Nineteen candidates for a nanobody against a plant metal-binding-domain protein, and what each mutation did

The starting design here is a nanobody (VHH) whose three binding loops, CDR1, CDR2 and CDR3, all reach the target: heavy metal-associated isoprenylated plant protein 47, from commelinids. The target sequence used may be a single domain of that protein. All the structures and binding verdicts below were computed with a model, and nothing was measured in a lab. Residues are numbered sequentially along each chain as shown, not by an antibody numbering scheme.

Target sequence: MKKEVVIKVQMNCDKCRRKAMKLAASADGVDSVKIDGEDKNQLVVVGEGVDPVILTGILRKKIGSSDIVKVEEKKKDDGEKKSEEPKIEPIAWYHYTPECCA

Starting nanobody: QVQLVESVGGLVQPGDSLRLSCAASGPTSSINAMAWFRQVPGKEREFVSHILPDLGPYYADSVEGRFTISRDSAKRTVYLQMNTLAPEDTAAYYCAANTSLSWSRDNSDYYDSWGQGTLVTVSS

This is the structural model for those sequences.
């Protein structure tokens, strides 16, 4: 049974986003991983037998604050994949956030 | 950009072993995953195996148990050890890497850097 798991992760730079992708991609059962969301702060993981709680725990330990946003079962999909989303509203950081996940 | 250079393939007999290597250069810190694909002329490119920078190999069913992917941690080099080769393994073998923020483990469209390909022929 394939699941789509969306996890909101505090990832402030592309280095941290790539690290998060690598951690998710190494989890058992993962078929695909992408960074999504307006601020590139959502990790979308699709796979069979993916455990959202275990994965979120790893991300919290290795990357930063992480919360499960959605867990959805996929039965048979016709996954197309790419959407052209205009990113019109940048959000300024008003907090002391590390620039490179440190 | 990331550049991938594959080792020379070869002509071997059924049952033989062969080891391919793929060396990455350029901005290799942007690599999220590396993989091997193969292609028989006139057919679609077929996933063979992938590995993440640390550990996490995955294999297509057709090669599991016979092929082993590994990585040299001191070099940005990935290896494919092919054992018990059969004529159906004859193909051009390609090394590939993903450097974007969207990845799928066995779909070649999600790999954005490619080597030149190297021919492995299993005669017989």

The nanobody sat across one helix of the target (D14 to S26) and the neighbouring strand (D31 to I35), with V30 and K40 in nearby loops. CDR3 did most of the work. L101 lay against the target's R17, M21 and I35, W103 covered A25, S32 and V33, and both paired backbone to backbone with the strand, at I35 and V33. R105 paired with D31 in the same way and also formed a salt bridge with it. T99 used its backbone to hydrogen-bond the target's R18. In CDR1, the backbones of S30 and I31 bonded to R18 and K22, while N32 bonded to R18 and rested on K22. In CDR2, L52 touched A25. Much of this surface is basic (R17, R18, K22, K34, K40), with nonpolar M21, A25, V33 and I35 set among the charges.

The first candidate carried P53Y in CDR2 and W103M in CDR3. P53 had no steady contact with the target, while W103 covered A25, S32 and V33. Predicted affinity was essentially unchanged, so the starting design remained the running best. Y53 still found no steady contact. M103 kept the backbone pairing with V33 and lay against M21 and A25, probably because methionine is also large and nonpolar. Elsewhere, D54 gained a salt bridge with the target's K22, but L52 lost A25 and R105 lost part of its hold on D31.

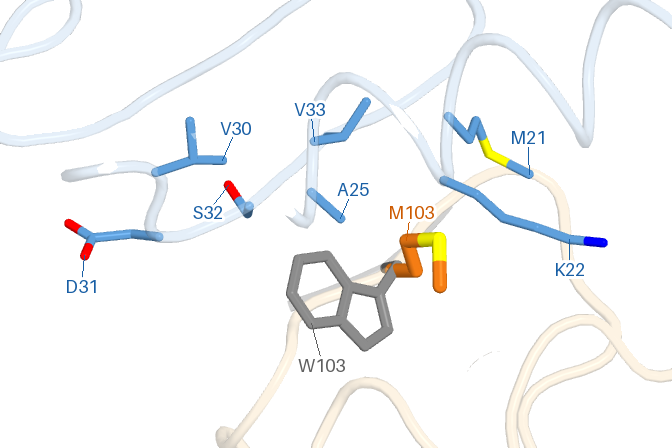
W103M near the target's M21, A25, S32 and V33, with the old side chain in gray, the new one in orange and the target's residues in blue. Here and below, any dashes link polar atoms that lie close in one sampled model; some don't hold up in repeat predictions, and the text doesn't count them.

Next came L101E, in the middle of CDR3, together with Y110W, further along the loop. L101 rested on R17, M21 and I35; Y110 had no steady contact. This pair was predicted to diminish binding sharply, and it was dropped. The modelled complex was too uncertain to read new contacts. A charged side chain is a poor match for nonpolar M21 and I35, which may be part of the reason, although Y110W was not tested separately.

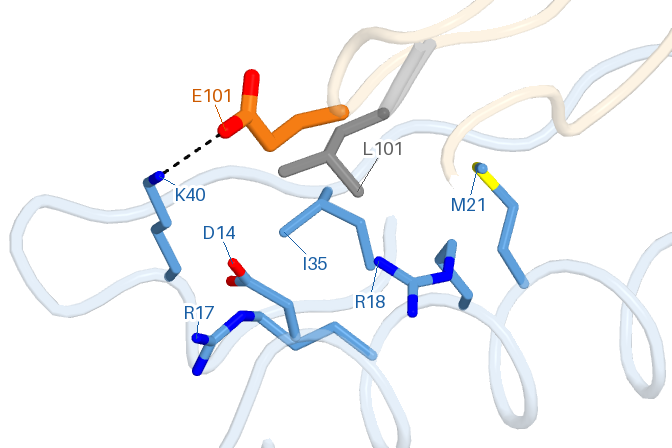
L101E beside the target's R17, R18, M21, I35 and K40.

Another candidate combined S102G and W103Y, two neighbours in CDR3. S102 only grazed M21, V33 and K34, whereas W103 was the broad aromatic contact over A25, S32 and V33. The candidate was expected to be a weaker binder, and the running best did not change. Its pose was not dependable enough to list contacts. Tyrosine is smaller and more polar than tryptophan, which may have cost some nonpolar contact, but glycine could also have loosened the loop.

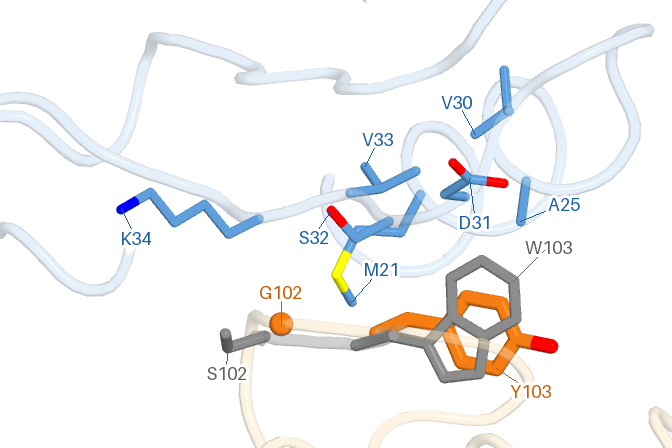
S102G and W103Y near the target's M21, A25, S32, V33 and K34.

N32Q was tried alone in CDR1. N32 hydrogen-bonded to the target's R18 and lay against K22. Glutamine has the same amide group on a longer side chain. Even so, the mutation was predicted to impair binding, and N32 was kept. No trustworthy set of new contacts came with it. Since the chemistry is so similar, the extra length is the likeliest culprit.

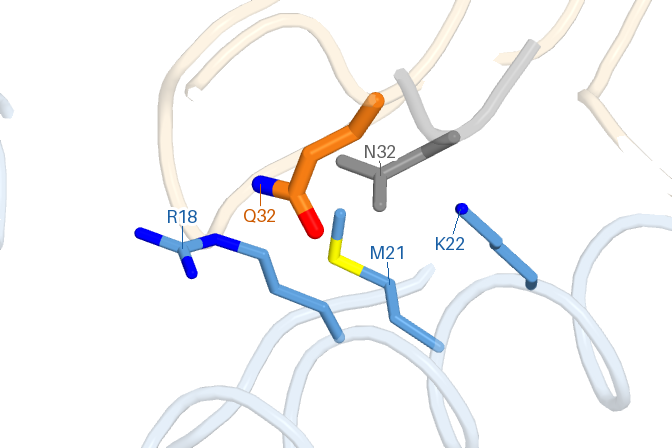
N32Q beside the target's R18, M21 and K22.

S102N, also a single mutation, changed a CDR3 residue that made only light contact with M21, V33 and K34. Predicted affinity held level, so the running best stayed in place. N102 did settle against the target's K34, but that brought no predicted gain. A polar side chain here seems to be tolerated rather than rewarded.

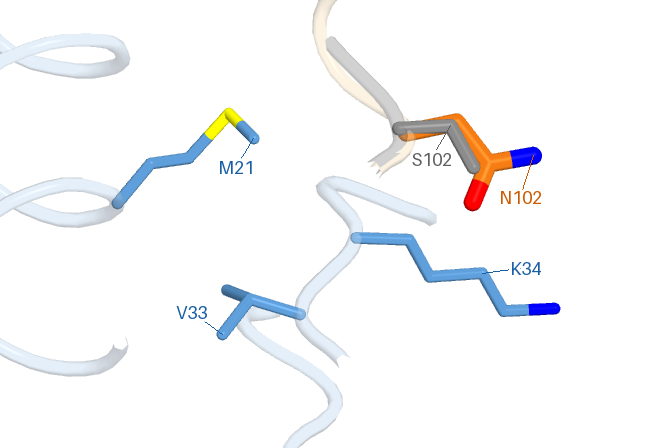
S102N near the target's M21, V33 and K34.

L101A returned to the CDR3 leucine, this time with nothing else altered. The original side chain filled the space over R17, M21 and I35, and its backbone paired with I35. Predicted affinity decreased, and L101 stayed. The new contacts could not be read with confidence. Alanine is still nonpolar but much smaller, so lost contact area is the simplest explanation.

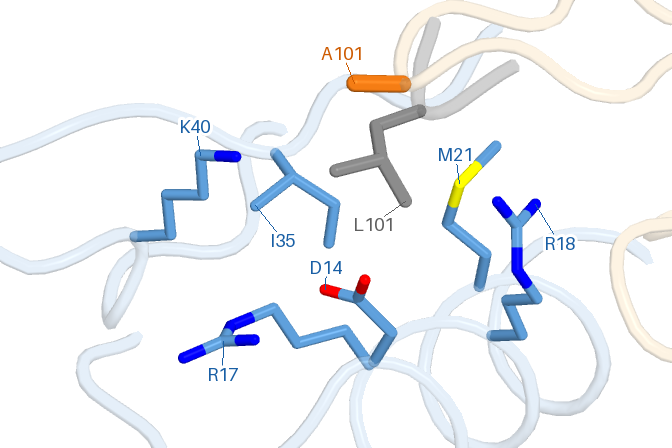
L101A beside the target's R17, R18, M21, I35 and K40.

Two adjacent CDR1 mutations followed, I31Y and N32R. I31 held K22 through its backbone; N32 bonded to R18 and leaned on K22. The pair was expected to bind more weakly and went no further. The model gave no reliable view of the altered contacts. An arginine at 32 would sit close to the target's own R18 and K22, so charge repulsion is plausible, but the share owed to I31Y is unknown.

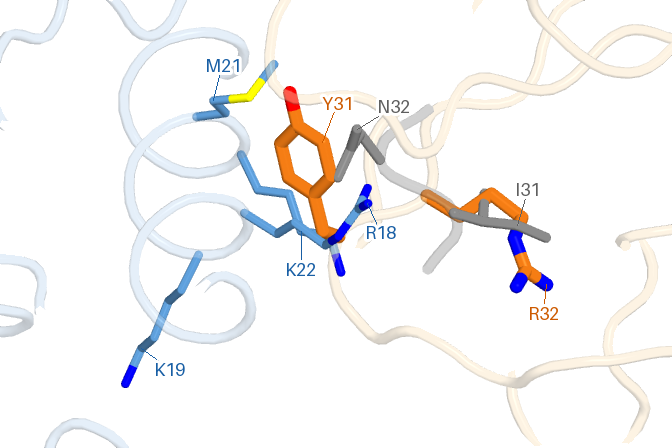
I31Y and N32R near the target's R18 and K22, with the variant laid onto the earlier design's pose.

The next candidate paired L55H in CDR2 with T99S in CDR3. L55 just brushed the target's S26, and T99 hydrogen-bonded R18 through its backbone. Binding was predicted to be about as strong as before, and neither mutation was adopted. H55 gained real contacts: its side chain bonded to the backbone of S26, rested on that residue, and also bonded to D28. S99 kept the backbone bond to R18. The contacts do not show why H55's additions brought no gain.

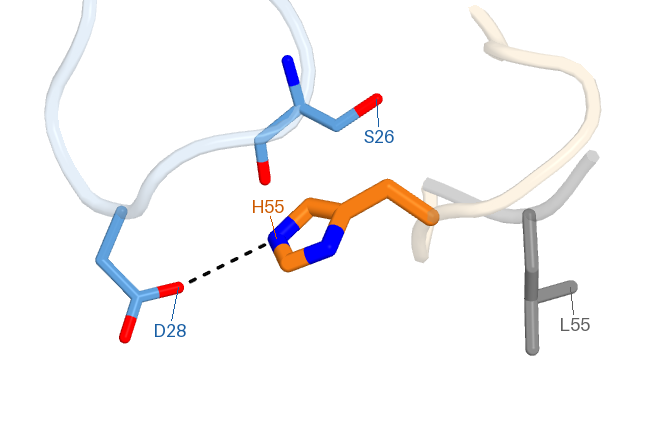
L55H beside the target's S26 and D28.

S30Q in CDR1 and T99Q in CDR3 were then tested together. Both original residues reached the same target residue, R18, through their backbones. The predictions put this candidate level with the running best, which was retained. Q30 and Q99 each preserved their backbone bond to R18. That probably explains the small effect, since the side chains were not making the listed contacts.

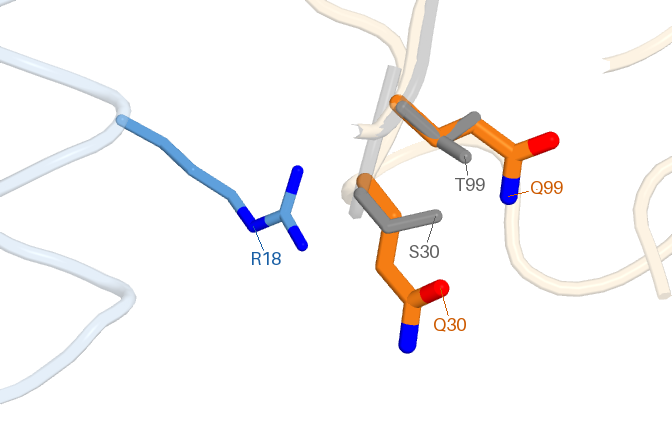
S30Q and T99Q around the target's R18.

S102E placed a negative charge at the CDR3 position that lightly touched M21, V33 and K34. It made no real difference to predicted affinity, so S102 remained. E102 came to rest on the target's K34. The opposite charges are compatible, yet the model gave no added credit for them, much as with S102N.

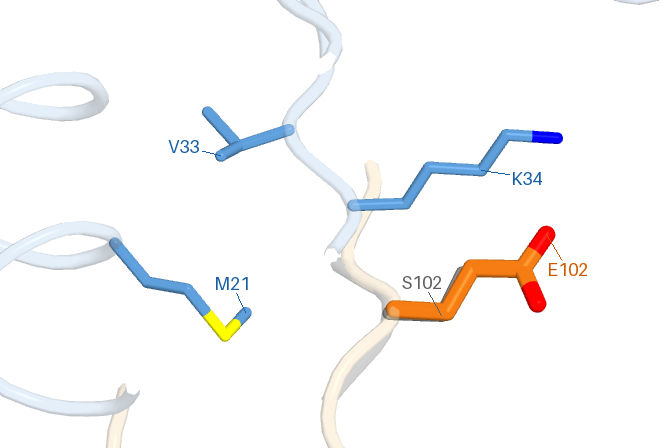
S102E near the target's M21, V33 and K34.

N32Y in CDR1 was combined with L101P in CDR3. N32 supplied the hydrogen bond to R18 and the contact with K22; L101 covered R17, M21 and I35 and paired with I35 through its backbone. Together they were predicted to impair binding, and both were set aside. The new contacts were not modelled reliably. Proline has no backbone N–H and so pairs poorly with a strand, which makes L101P a reasonable suspect, though the two effects were never separated.

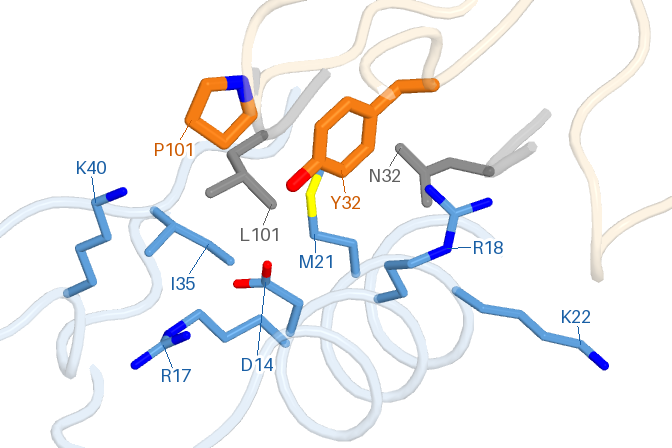
N32Y and L101P near the target's R17, R18, M21, K22 and I35.

A triple mutant brought I31Q in CDR1, L52E in CDR2 and S102V in CDR3. I31 bonded to K22 by its backbone, L52 lay on A25, and S102 made light contact with M21, V33 and K34. This candidate was expected to be a weaker binder and was not carried forward. The pose was too doubtful for a contact list. Putting a charge where L52 met nonpolar A25 could have hurt, but three changes at once leave the cause open.

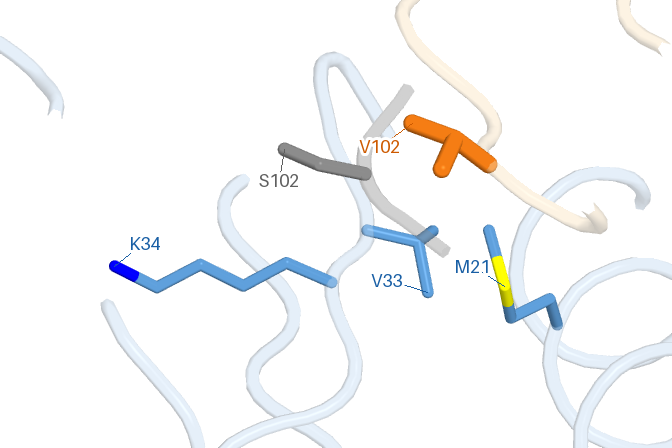
S102V near the target's M21, V33 and K34, with the variant laid onto the earlier design's pose.

N32F and T99G came next. N32 had its polar contact with R18 and lay against K22, while T99 offered R18 a backbone hydrogen bond. Predicted affinity did not shift appreciably, and the running best stood. F32 spread over the target's M21, K22 and A25, while G99 kept only a faint touch on R18 and W103 lost S32. Aromatic, nonpolar contact may have made up for the lost hydrogen bonds.

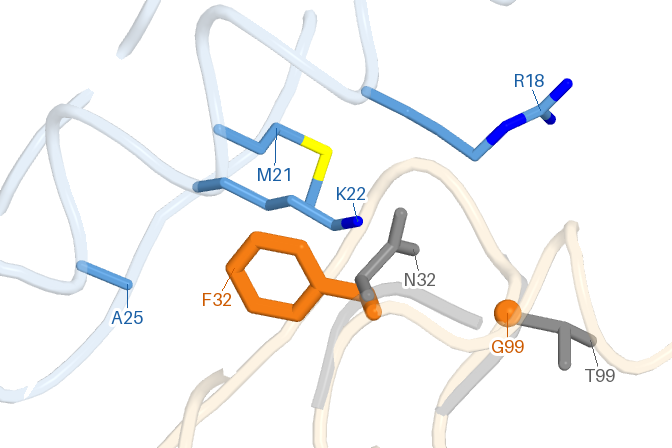
N32F and T99G near the target's R18, M21, K22 and A25.

L101Y was a single mutation at the CDR3 leucine that rested on R17, M21 and I35. It was predicted to improve binding, and the candidate became the running best. Y101 kept the backbone pairing with I35 and the earlier side-chain contacts, and extended them to R18 and K40. It also gained a hydrogen bond to D14. Tyrosine suits this mixed patch, probably because it offers a broad aromatic ring along with a polar hydroxyl.

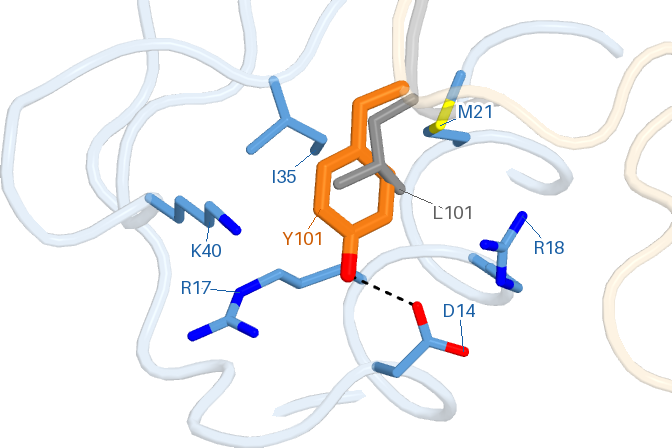
L101Y beside the target's D14, R17, R18, M21, I35 and K40.

On top of Y101, the next candidate added P53S in CDR2 and S104N in CDR3. P53 had no steady contact, and S104 only skimmed D31 and S32. Predicted affinity increased again, and both mutations were carried forward. S53 now lay against the target's K22 and N104 against S32. Small polar side chains fit these polar edges, but the two were not tested apart, so the gain belongs to the pair.

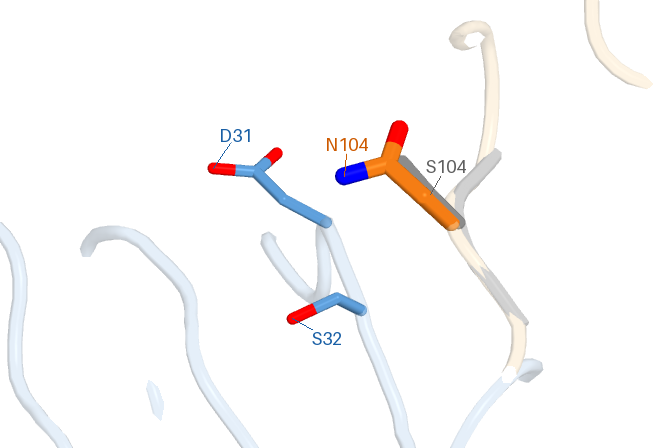
S104N beside the target's D31 and S32.

Two CDR3 mutations were then made in that background: Y101G and W103Y. Y101 held D14, R17, R18, I35 and K40, while W103 covered A25, S32 and V33. The model expected a much weaker binder, and the running best was left as it was. No contacts could be assigned with confidence. Glycine removes the whole Y101 side chain, which likely accounts for some of the damage, but the portion due to W103Y cannot be told.

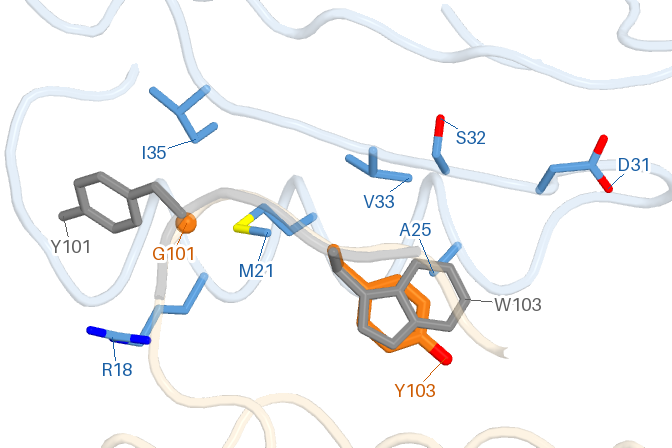
Y101G and W103Y near the target's R18, A25, S32, V33 and I35, with the variant laid onto the earlier design's pose.

Another triple mutant joined S30E, T99Q and W103N. S30 and T99 both bonded to R18 through their backbones, and W103 was the aromatic residue over A25, S32 and V33. The combination was predicted to diminish binding severely and was rejected. Its interface could not be modelled with assurance. Swapping tryptophan for small, polar asparagine would give up much nonpolar contact, so W103N is the likeliest source, but only by inference.

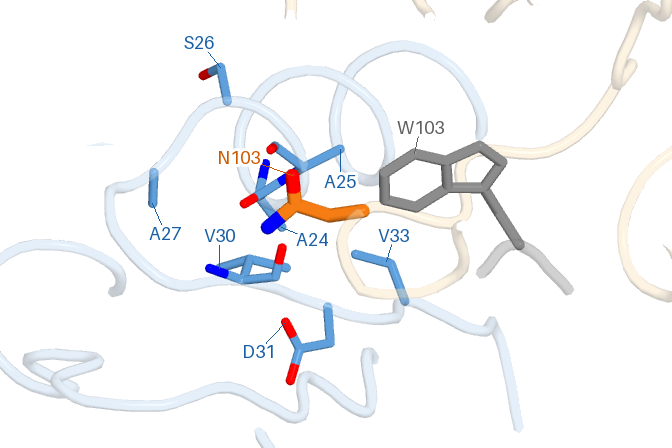
W103N near the target's A25, D31 and V33, with the variant laid onto the earlier design's pose.

The following candidate changed S30R in CDR1 and L52F and L55A in CDR2. S30 used its backbone to hold R18, L52 rested on A25 and S26, and L55 lay against S26. The trio was predicted to boost binding and became the running best. R30 kept the backbone bond and added side-chain contact with R18. F52 reached M21, K22 and A25, A55 touched its neighbours only lightly, and N32 gained M21. The larger aromatic surface of F52 is a likely contributor, but no single mutation was isolated.

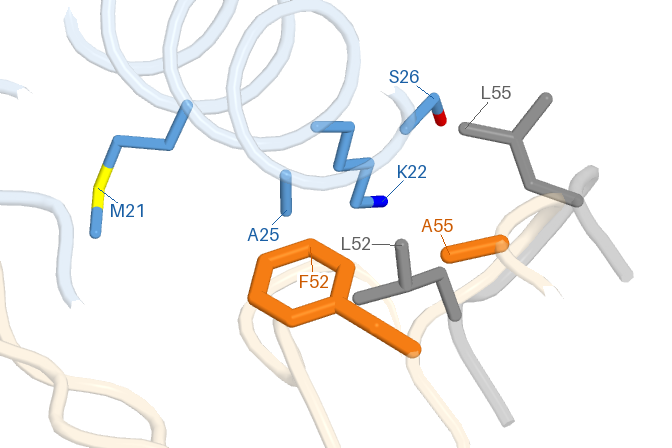
L52F and L55A near the target's M21, K22, A25 and S26.

The last candidate carried A55V in CDR2 with Y101G and N104S in CDR3. A55 made slight contact with A25 and S26, Y101 held D14, R17, R18, I35 and K40, and N104 lay against S32. Predicted affinity fell steeply, and the running best was unchanged. V55 did rest on S26, but G101 kept only its backbone pairing with I35, and S104 had just a light touch on D31 and S32. R30 and T99 also lost their backbone bonds to R18, and N32 lost M21. Removing the tyrosine side chain probably mattered most, though the mutations were not separated.

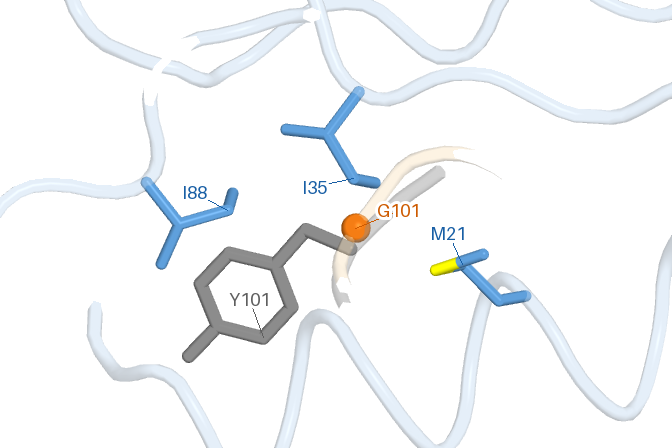
Y101G near the target's M21, I35 and I88, with the old binder laid onto the new pose.

The overall best was therefore the candidate that introduced R30, F52 and A55. Relative to the starting design it carries S30R, L52F, P53S, L55A, L101Y and S104N, and it is predicted to bind far more strongly. The model is only moderately confident in its interface.

Final nanobody: QVQLVESVGGLVQPGDSLRLSCAASGPTSRINAMAWFRQVPGKEREFVSHIFSDAGPYYADSVEGRFTISRDSAKRTVYLQMNTLAPEDTAAYYCAANTSYSWNRDNSDYYDSWGQGTLVTVSS

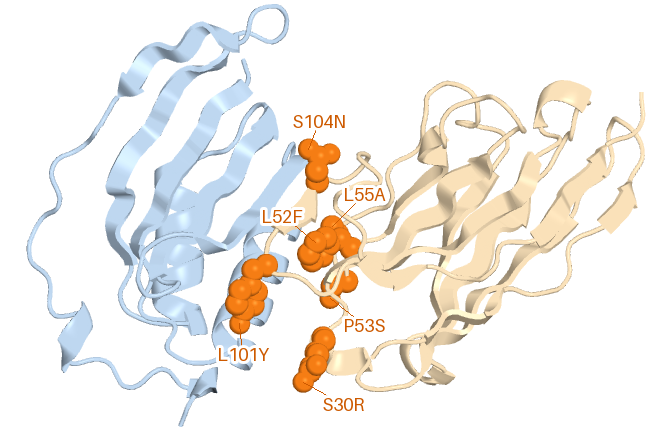
The whole final complex, with the target in pale blue, the binder in pale orange and the side chains that differ from the start as orange spheres.

What the predictions favor is a binder that lays CDR3 along the target's D31 to I35 strand and covers the adjacent helix with broad side chains. Position 101 is the clearest lesson. Tyrosine did better than leucine, and alanine did worse, each as a single mutation. Glycine appeared only in candidates that fell far behind, even when the backbone pairing with I35 survived, so that pairing does not seem to be enough. Charge and proline there also came with losses, though alongside other mutations.

At 103, a large nonpolar side chain looks safest. Tryptophan stayed throughout and methionine was tolerated, while tyrosine and asparagine appeared only in weaker combinations. At 52, phenylalanine was part of a gain and glutamate part of a loss, which hints at the same preference near M21 and A25. At 32, asparagine is a sound choice: glutamine alone was worse, arginine and tyrosine came in losing pairs, and phenylalanine held level beside T99G.

R105, never mutated, kept its contact with the target's D31 in the final design, so it is sensible to leave it alone. Serine at 53 and asparagine at 104 arrived together in a gain and are worth keeping as a pair. Arginine at 30 is supported only as part of its trio.

Positions 99 and 102 are more forgiving. Serine, glutamine and glycine at 99 each appeared in a candidate that held level, and asparagine and glutamate at 102 changed little on their own. Position 55 also shows that extra contacts are no guarantee: histidine gained several without a predicted benefit, while alanine, with very few, belonged to the best design. The main things to avoid are shrinking the side chain at 101, giving up the large nonpolar one at 103, and placing a charge against the nonpolar patches at 52 and 101.